# Side-chain preferences of a minibinder against HigA

The binder covers a surface of the Fibrobacter killer suppression protein HigA made up of the N-terminal strand, parts of the neighbouring helices and strands, and a long, largely hydrophobic loop. All structures and binding effects described here are computed predictions rather than measurements.

Target sequence: MQVVFADKELARCAGDRAYAVRKLGQRRADVYSVRIDALLRAVDLDSLKYVAGRFHELVGDRAGQWACDLDHPYRLIFKPVLNSDGNIVGLIVEQTVSILEIVDYHK

Starting 83-residue binder: QELRFSGKFSEEEAVAAALTLIFEYGVSASEAVEQVKRASGYSNEDLLLRVRVNIKLMARVRGISPEEYERYEEELEKLYKSQ

In silico complex, binder last:
């Protein structure tokens, strides 16, 4: 899949390990990189059920968003990118996810 | 392959379109960014940052050849300097 970023800081963290370590700490930066790489390798969202990291679709107020584990107690939140009419530019766009935020799910 | 605007782009959609033009349709990195900039109205700087991040990620994960990687970086650097 393609991976894009709603957050500039998370984009910089994905492309710059030293920056990621400074912002997230070494453990979270390492796990974040592993999760981004898994998303890039996956062919679609359904294939993520076979990937380590507890990738799952959220429900309720976060319906349409997805989560996976980072270092405890953090999770990475992402969503599929919706094409405004499924054919924005006459292109066949590979399934794409947008990285939204890191959340502390402690509680 | 020509980019056609059918609605308002989000920034994420603009980046996804640029990456698709580059990796699926073989458009040069500089041309892809320019087409998307014209269609979306987003600044080159923000678009270039995100496209460069994804070129780095694709090189690591999908095994872009060293020659192909260097071509992408050169094209984007020229576009950045021409602003």
């Amino acid at each position: 899949m393609q991976v894009v970023f709603a957050d500039k800081e998370l984009a910089r963290c994905a492309g710059d390990r030293a920056y990621a370590v400074r912002k997230l700490g070494q453990r979270r930066a390492d796990v974040y990189s592993v999760r981004i790489d898994a998303l890039l390798r996956a062919v679609d969202l359904d294939s993520l059920k076979y990937v380590a990291g507890r990738f799952h679709e959220l429900v309720g107020d976060r319906a349409g968003q997805w989560a996976c584990d980072l270092d405890h107690p953090y999770r990475l939140i992402f969503k599929p990118v919706l094409n405004s009419d499924g054919n924005i530019v006459g292109l066949i766009v590979e399934q794409t996810v947008s990285i939204l935020e890191i959340v502390d799910y402690h509680k | 392959q020509e980019l056609r605007f059918s609605g308002k782009f989000s920034e994420e959609e603009a980046v996804a379109a640029a990456l698709t033009l580059i990796f699926e349709y073989g458009v040069s990195a500089s041309e892809a960014v320019e087409q998307v900039k014209r269609a979306s109205g987003y600044s080159n700087e923000d678009l270039l940052l995100r496209v460069r991040v994804n070129i780095k990620l694709m090189a690591r994960v999908r095994g872009i050849s060293p020659e192909e990687y260097e071509r992408y970086e050169e094209e984007l650097e020229k576009l950045y300097k021409s602003q």

Each mutant is made from the running best, initially the starting binder, and its mutations are carried forward only if it is predicted to be better. HigA residues are marked "target"; all others belong to the binder.

## Mutant 1

A16->N and T20->W alter helix 1, where A16 grazes target Q2, V4 and T96, and T20 hydrogen-bonds to target Q2 and rests against target L91. The pair is predicted to underperform the running best by a wide margin. N16 makes only glancing contacts, while W20 lies against target L91 and V93 without bonding to target Q2. The added hydrophobic surface apparently cannot replace those bonds, although N16 may share the blame.

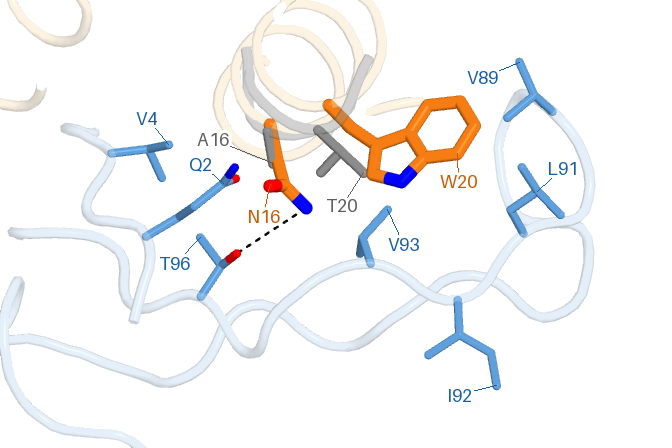
T20->W and A16->N near target Q2, V4, L91 and V93, with old side chains gray, new ones orange and target residues blue. Dashes in these pictures mark polar contacts in a single prediction; some don't hold up in repeat predictions, and the text doesn't count them.

## Mutant 2

F5->W changes a loop residue with no steady contact; E12->N changes a helix 1 residue that lies against target V4, A6, V81 and S98 and hydrogen-bonds to the last. Predicted binding is diminished. N12 keeps the bond but leaves target A6, and W5 brushes target V89. The shorter asparagine may cover this patch less well.

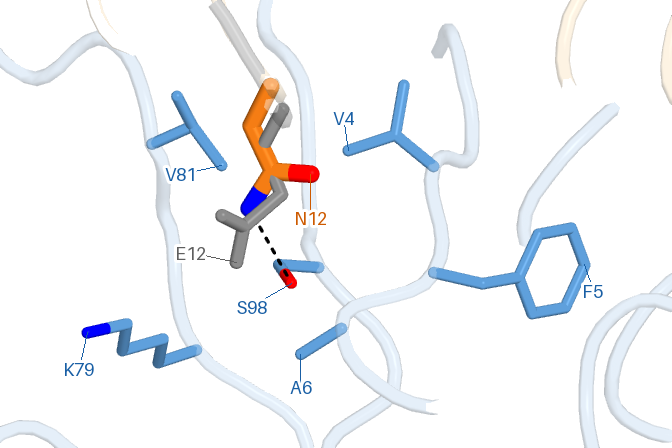
E12->N beside target V4, A6, V81 and S98.

## Mutant 3

In helix 3, L57 nestles among target F5, A14, I36 and L40, and V61 meets target D37, L40 and R41. With L57->Y and V61->D, the complex is expected to be far less stable. No reliable bound arrangement emerges, so the new contacts are unknown. Plausibly, tyrosine crowds a hydrophobic site and aspartate is repelled by target D37.

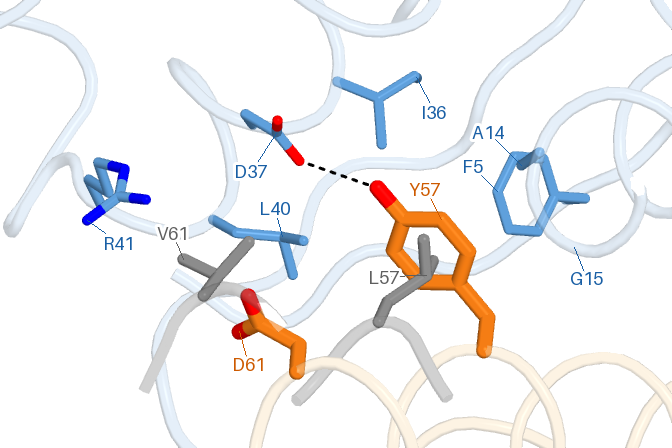
L57->Y and V61->D with target F5, I36, D37 and L40.

## Mutant 4

E12->Y replaces the glutamate bonded to target S98, and R62->I replaces a helix 3 arginine salt-bridged to target E94. Computed affinity decreases relative to the running best. Y12 contacts target V4 and A6 without the hydrogen bond, and I62 has no steady partner. Either lost polar interaction could contribute.

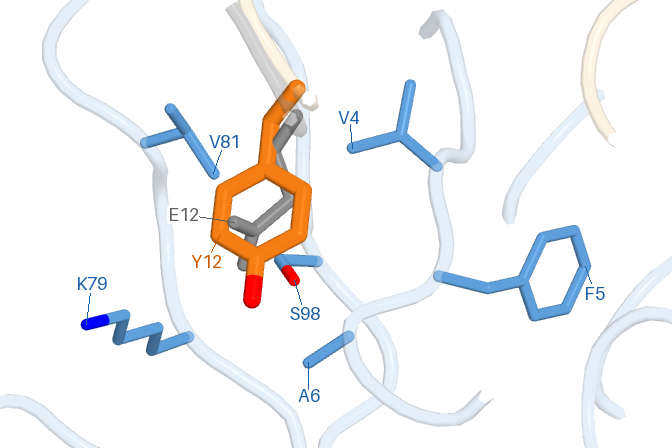
E12->Y near target V4, A6 and S98.

## Mutant 5

E12->F and T20->W put aromatic rings where side chains hydrogen-bond to target S98 and Q2, respectively. What they produce is weaker predicted binding. F12 retains the glutamate's packing partners but cannot bond to the serine. W20 meets target I92 and gives up the bonds to target Q2, while Y25 loses its hold on target L91 and I92. Packing alone seems insufficient, and tryptophan may displace Y25.

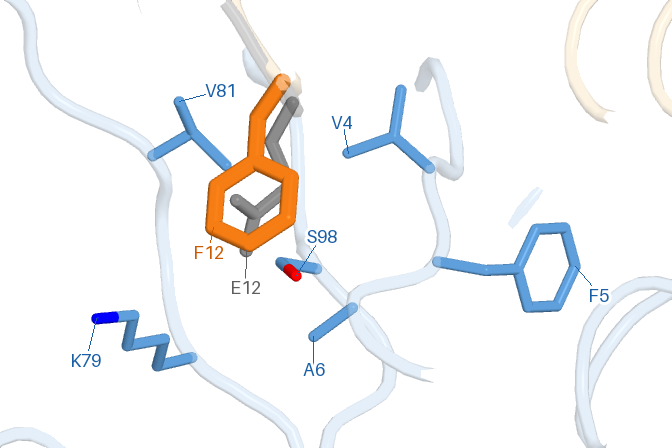
E12->F among target V4, A6, V81 and S98.

## Mutant 6

L3->A shortens a loop residue that skims target L91, and R62->H replaces the salt-bridge partner of target E94. The prediction suggests no real difference in affinity. A3 has no steady contact, and H62 only grazes target L40. The bridge thus appears dispensable, which makes E12->Y the likelier cause of the loss in mutant 4.

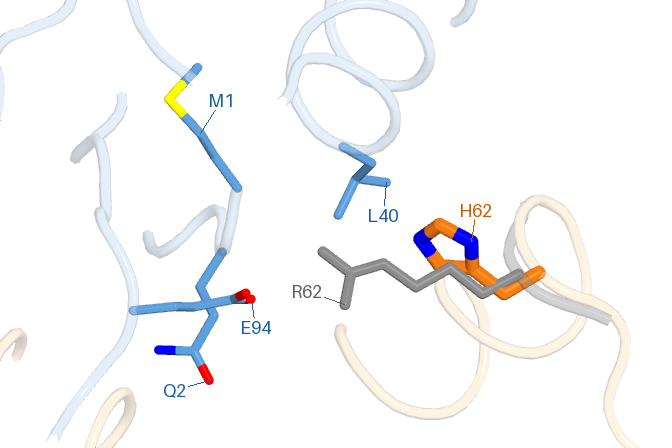
R62->H near target M1, L40 and E94.

## Mutant 7

D46->N and K56->S neutralize two helix 3 residues, the first salt-bridged to target K8, the second lightly touching target G15. The mutant is predicted to match the running best. Both new side chains make only slight contact with those partners. This bridge too seems to add little, as is common when water competes for charged groups.

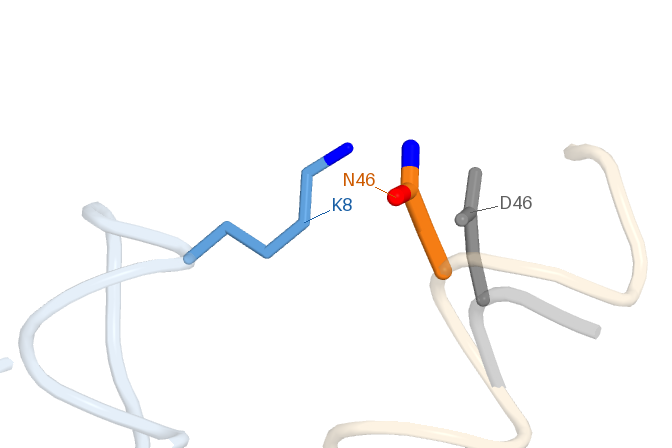
D46->N beside target K8.

## Mutant 8

T20->M replaces the threonine bonded to target Q2, and R60->H a helix 3 arginine salt-bridged to target D37. Modelled binding is diminished. M20 lies on target L91 and I92 without the threonine's bonds, H60 scarcely reaches target D37, and Y25 loses its bond to the target I92 backbone. Any of these polar losses could be responsible.

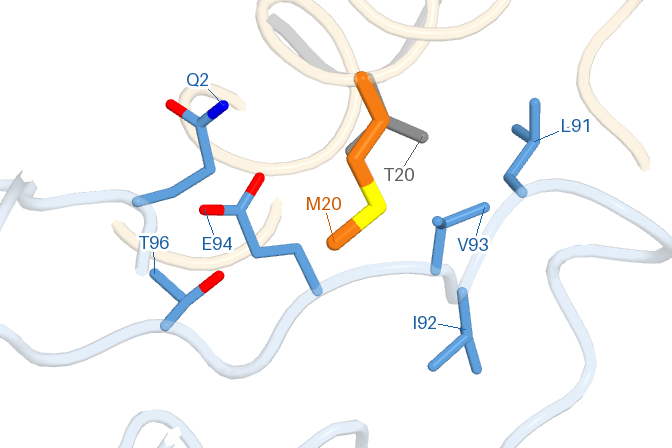
T20->M near target Q2, L91 and I92.

## Mutant 9

In the binder's N-terminal loop, R4 brushes target I88 and V89, and F9 rests on target I88. With R4->K and F9->Y, the complex is expected to be about as stable as before. K4 settles against target V89, Y9 merely grazes target N87, and E13 gains a hydrogen bond to that asparagine. This loop seems able to trade contacts at little cost.

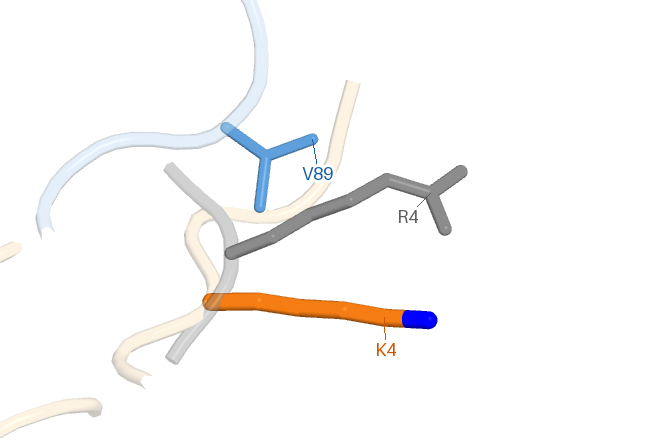
R4->K beside target V89.

## Mutant 10

N54->F replaces a helix 3 amide that hydrogen-bonds to the target V3 backbone, and R60->H again replaces the partner of target D37. Predicted affinity falls far below that of the running best. F54 presses on target Q2, V3 and L40, and H60 forms no salt bridge. The drop exceeds that of mutant 8, which shares R60->H, suggesting that covering a backbone polar group without bonding to it is costly.

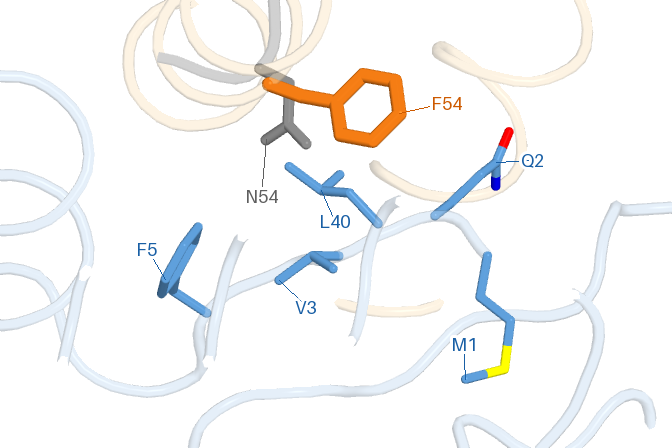
N54->F near target Q2, V3 and L40.

## Mutant 11

S6->T and F9->M alter the N-terminal loop, where S6 skims target D85 and N87 and F9 leans on target I88. They produce tighter predicted binding, and this mutant becomes the running best. T6 only brushes target N87 and M9 has no steady partner, so the contacts do not explain the gain.

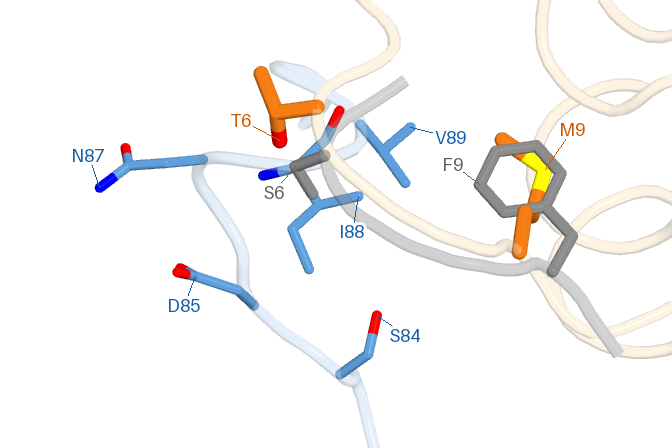
S6->T and F9->M near target D85, N87 and I88.

## Mutant 12

Q1->Y changes the terminal residue, which grazes target G90 and L91, and V15->A trims a helix 1 side chain lying on target V4. The prediction points to a loss in affinity. Y1 rests on target L91, and A15 still meets target V4. Alanine probably buries that valine less fully, though its effect is not isolated.

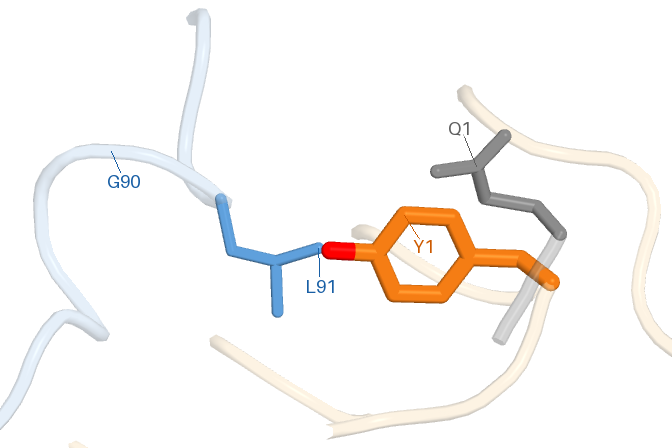
Q1->Y beside target G90 and L91.

## Mutant 13

T6->L and M9->V change a residue that brushes target N87 and one with no steady contact. The pair is predicted to match the running best. L6 lies against target V89 and forms a main-chain hydrogen bond with target N87, while V9 skims target N87 and I88. Further contacts appear and R62 loses its salt bridge; these shifts may cancel or simply be minor.

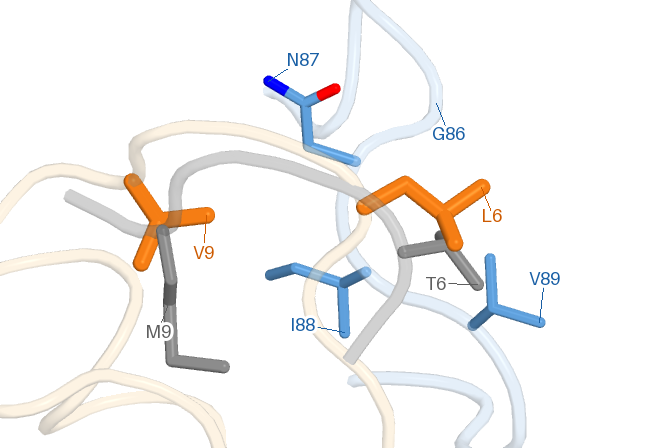
T6->L and M9->V near target N87, I88 and V89.

## Mutant 14

K8->P changes a loop lysine that grazes target S84, and E24->R reverses a helix 1 charge lying close to target E94. Predicted binding is enhanced, and both mutations join the running best. R24 lies against target I92 and hydrogen-bonds to its backbone, whereas P8 has no steady contact. Exchanging repulsion for a hydrogen bond is the likely benefit, although proline may also help by stiffening the loop.

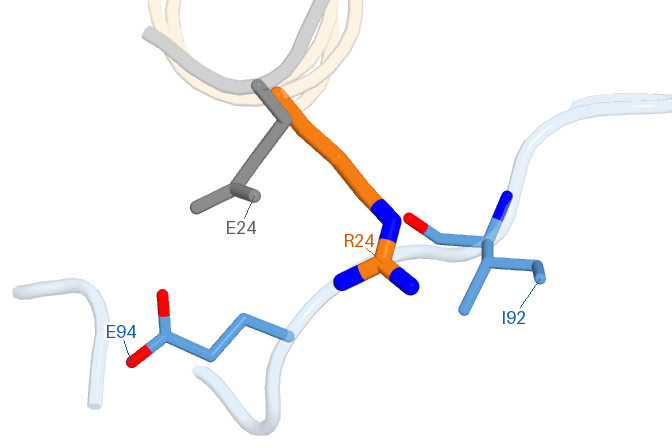
E24->R near target I92 and E94.

## Mutant 15

K56 now touches target G15 and bonds to its backbone, while V61 meets target D37, L40 and R41. With K56->N and V61->F, the complex is expected to be less stable. N56 loses contact, and F61 reaches target S33 and I36 but leaves target R41. L49 and R50 also lose interactions, so the ring may shift helix 3, compounding the missing lysine bond.

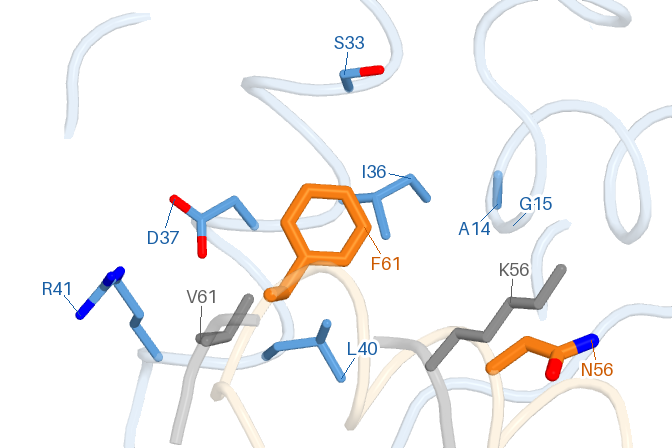
V61->F and K56->N near target G15, S33, I36, D37 and L40.

## Mutant 16

F5->L shrinks a loop residue now resting on target N87 and I88, and Y69->E changes a helix 4 residue with no steady target contact. Computed affinity decreases relative to the running best. L5 keeps only target I88, and E69 remains unengaged. R50 and K56 lose bonds to the backbone of target A6 and G15, perhaps because Y69 helps support the binder's fold.

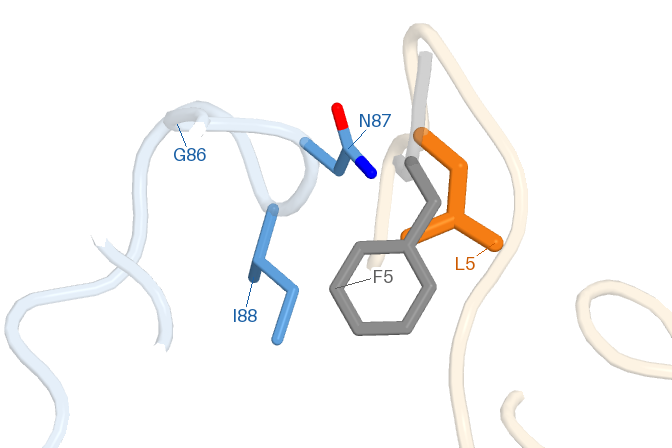
F5->L beside target G86, N87 and I88.

## Mutant 17

E12->D shortens the side chain spanning target V4, A6 and S98, and A17->S adds a hydroxyl where helix 1 grazes target I88. The result is weaker predicted binding. D12 still bonds to target S98 but trades target A6 for target V81. S17 meets target I88, and R4 loses its main-chain bond with target V89. With charge conserved, length at position 12 may matter, though serine could also disturb the loop contacts.

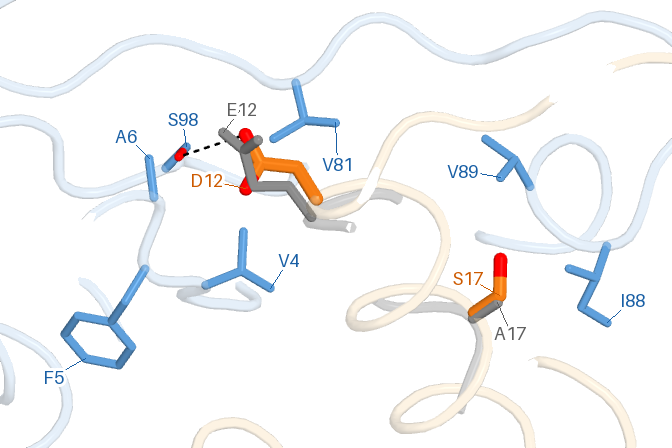
E12->D and A17->S near target V4, V81, I88 and S98.

## Mutant 18

V15->W enlarges the residue lying on target V4, and E45->Y changes a helix 3 residue that skims target K8. The modelled outcome is a likely loss in affinity. W15 contacts target V4 and F5, and Y45 has no steady partner. E12 leaves target A6 and L49 leaves target K8, suggesting that the indole unsettles nearby packing.

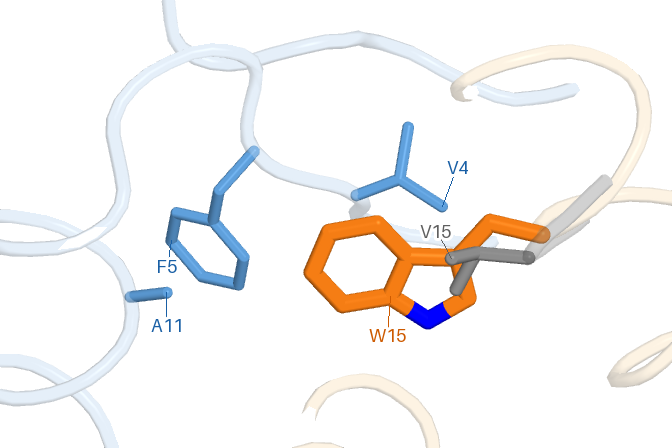
V15->W near target V4, F5 and A11.

## Mutant 19

R24->K changes the arginine bonded to target I92. R50->Q changes a helix 3 arginine that bonds to the backbone of target F5 and A6 and lies against the like-charged target K8. The pair is predicted to match the running best. K24 forms a salt bridge with target E94, and Q50 keeps the bond to target F5. Either cation seems to serve at position 24, while reduced repulsion may offset the bond lost at position 50.

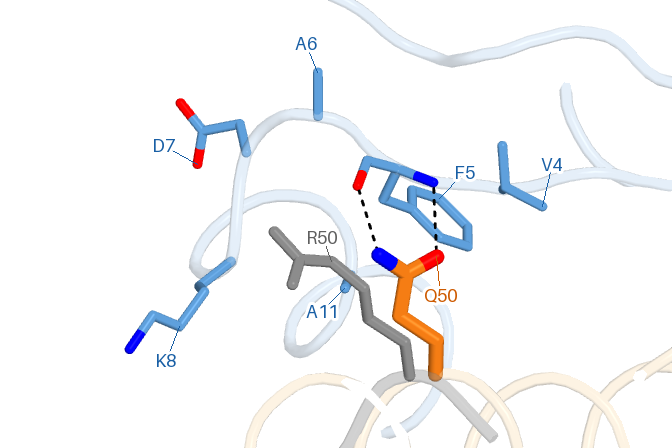
R50->Q beside target F5, A6 and K8.

## What HigA wants from a binder

The overall best is mutant 14, which carries S6->T, K8->P, F9->M and E24->R. It is predicted to bind far better than the starting binder, with a confidently modelled interface.

Final sequence: QELRFTGPMSEEEAVAAALTLIFRYGVSASEAVEQVKRASGYSNEDLLLRVRVNIKLMARVRGISPEEYERYEEELEKLYKSQ

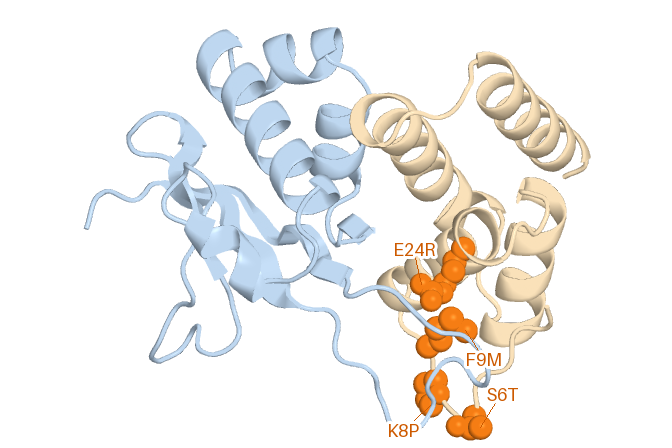
The final complex, with the target pale blue, the binder pale orange and side chains that differ from the start as orange spheres.

The predictions favor an interface carried by helices 1 and 3, although paired mutations leave each position's role an inference. On helix 3 they favor moderately sized aliphatic side chains, with L57 among target F5, A14, I36 and L40 and V61 alongside. Around these they favor hydrogen-bond donors to the target backbone, particularly N54 at target V3, and an arginine at position 60 to reach target D37.

On helix 1 they favor glutamate at position 12 for target V4, A6 and S98, valine at 15 for target V4, and threonine at 20 for target Q2. A positive charge at 24 suits the neighbourhood of target E94, with Y25 engaging target L91 and I92.

The salt bridges of D46 and R62 appear optional, and loop positions 6 and 9 accept several residues. The predictions disfavor aromatic replacements at 12, 15, 20, 54, 57 and 61, an acid facing target D37 or E94, and bulk gained at the expense of hydrogen bonds to the target's N-terminal strand.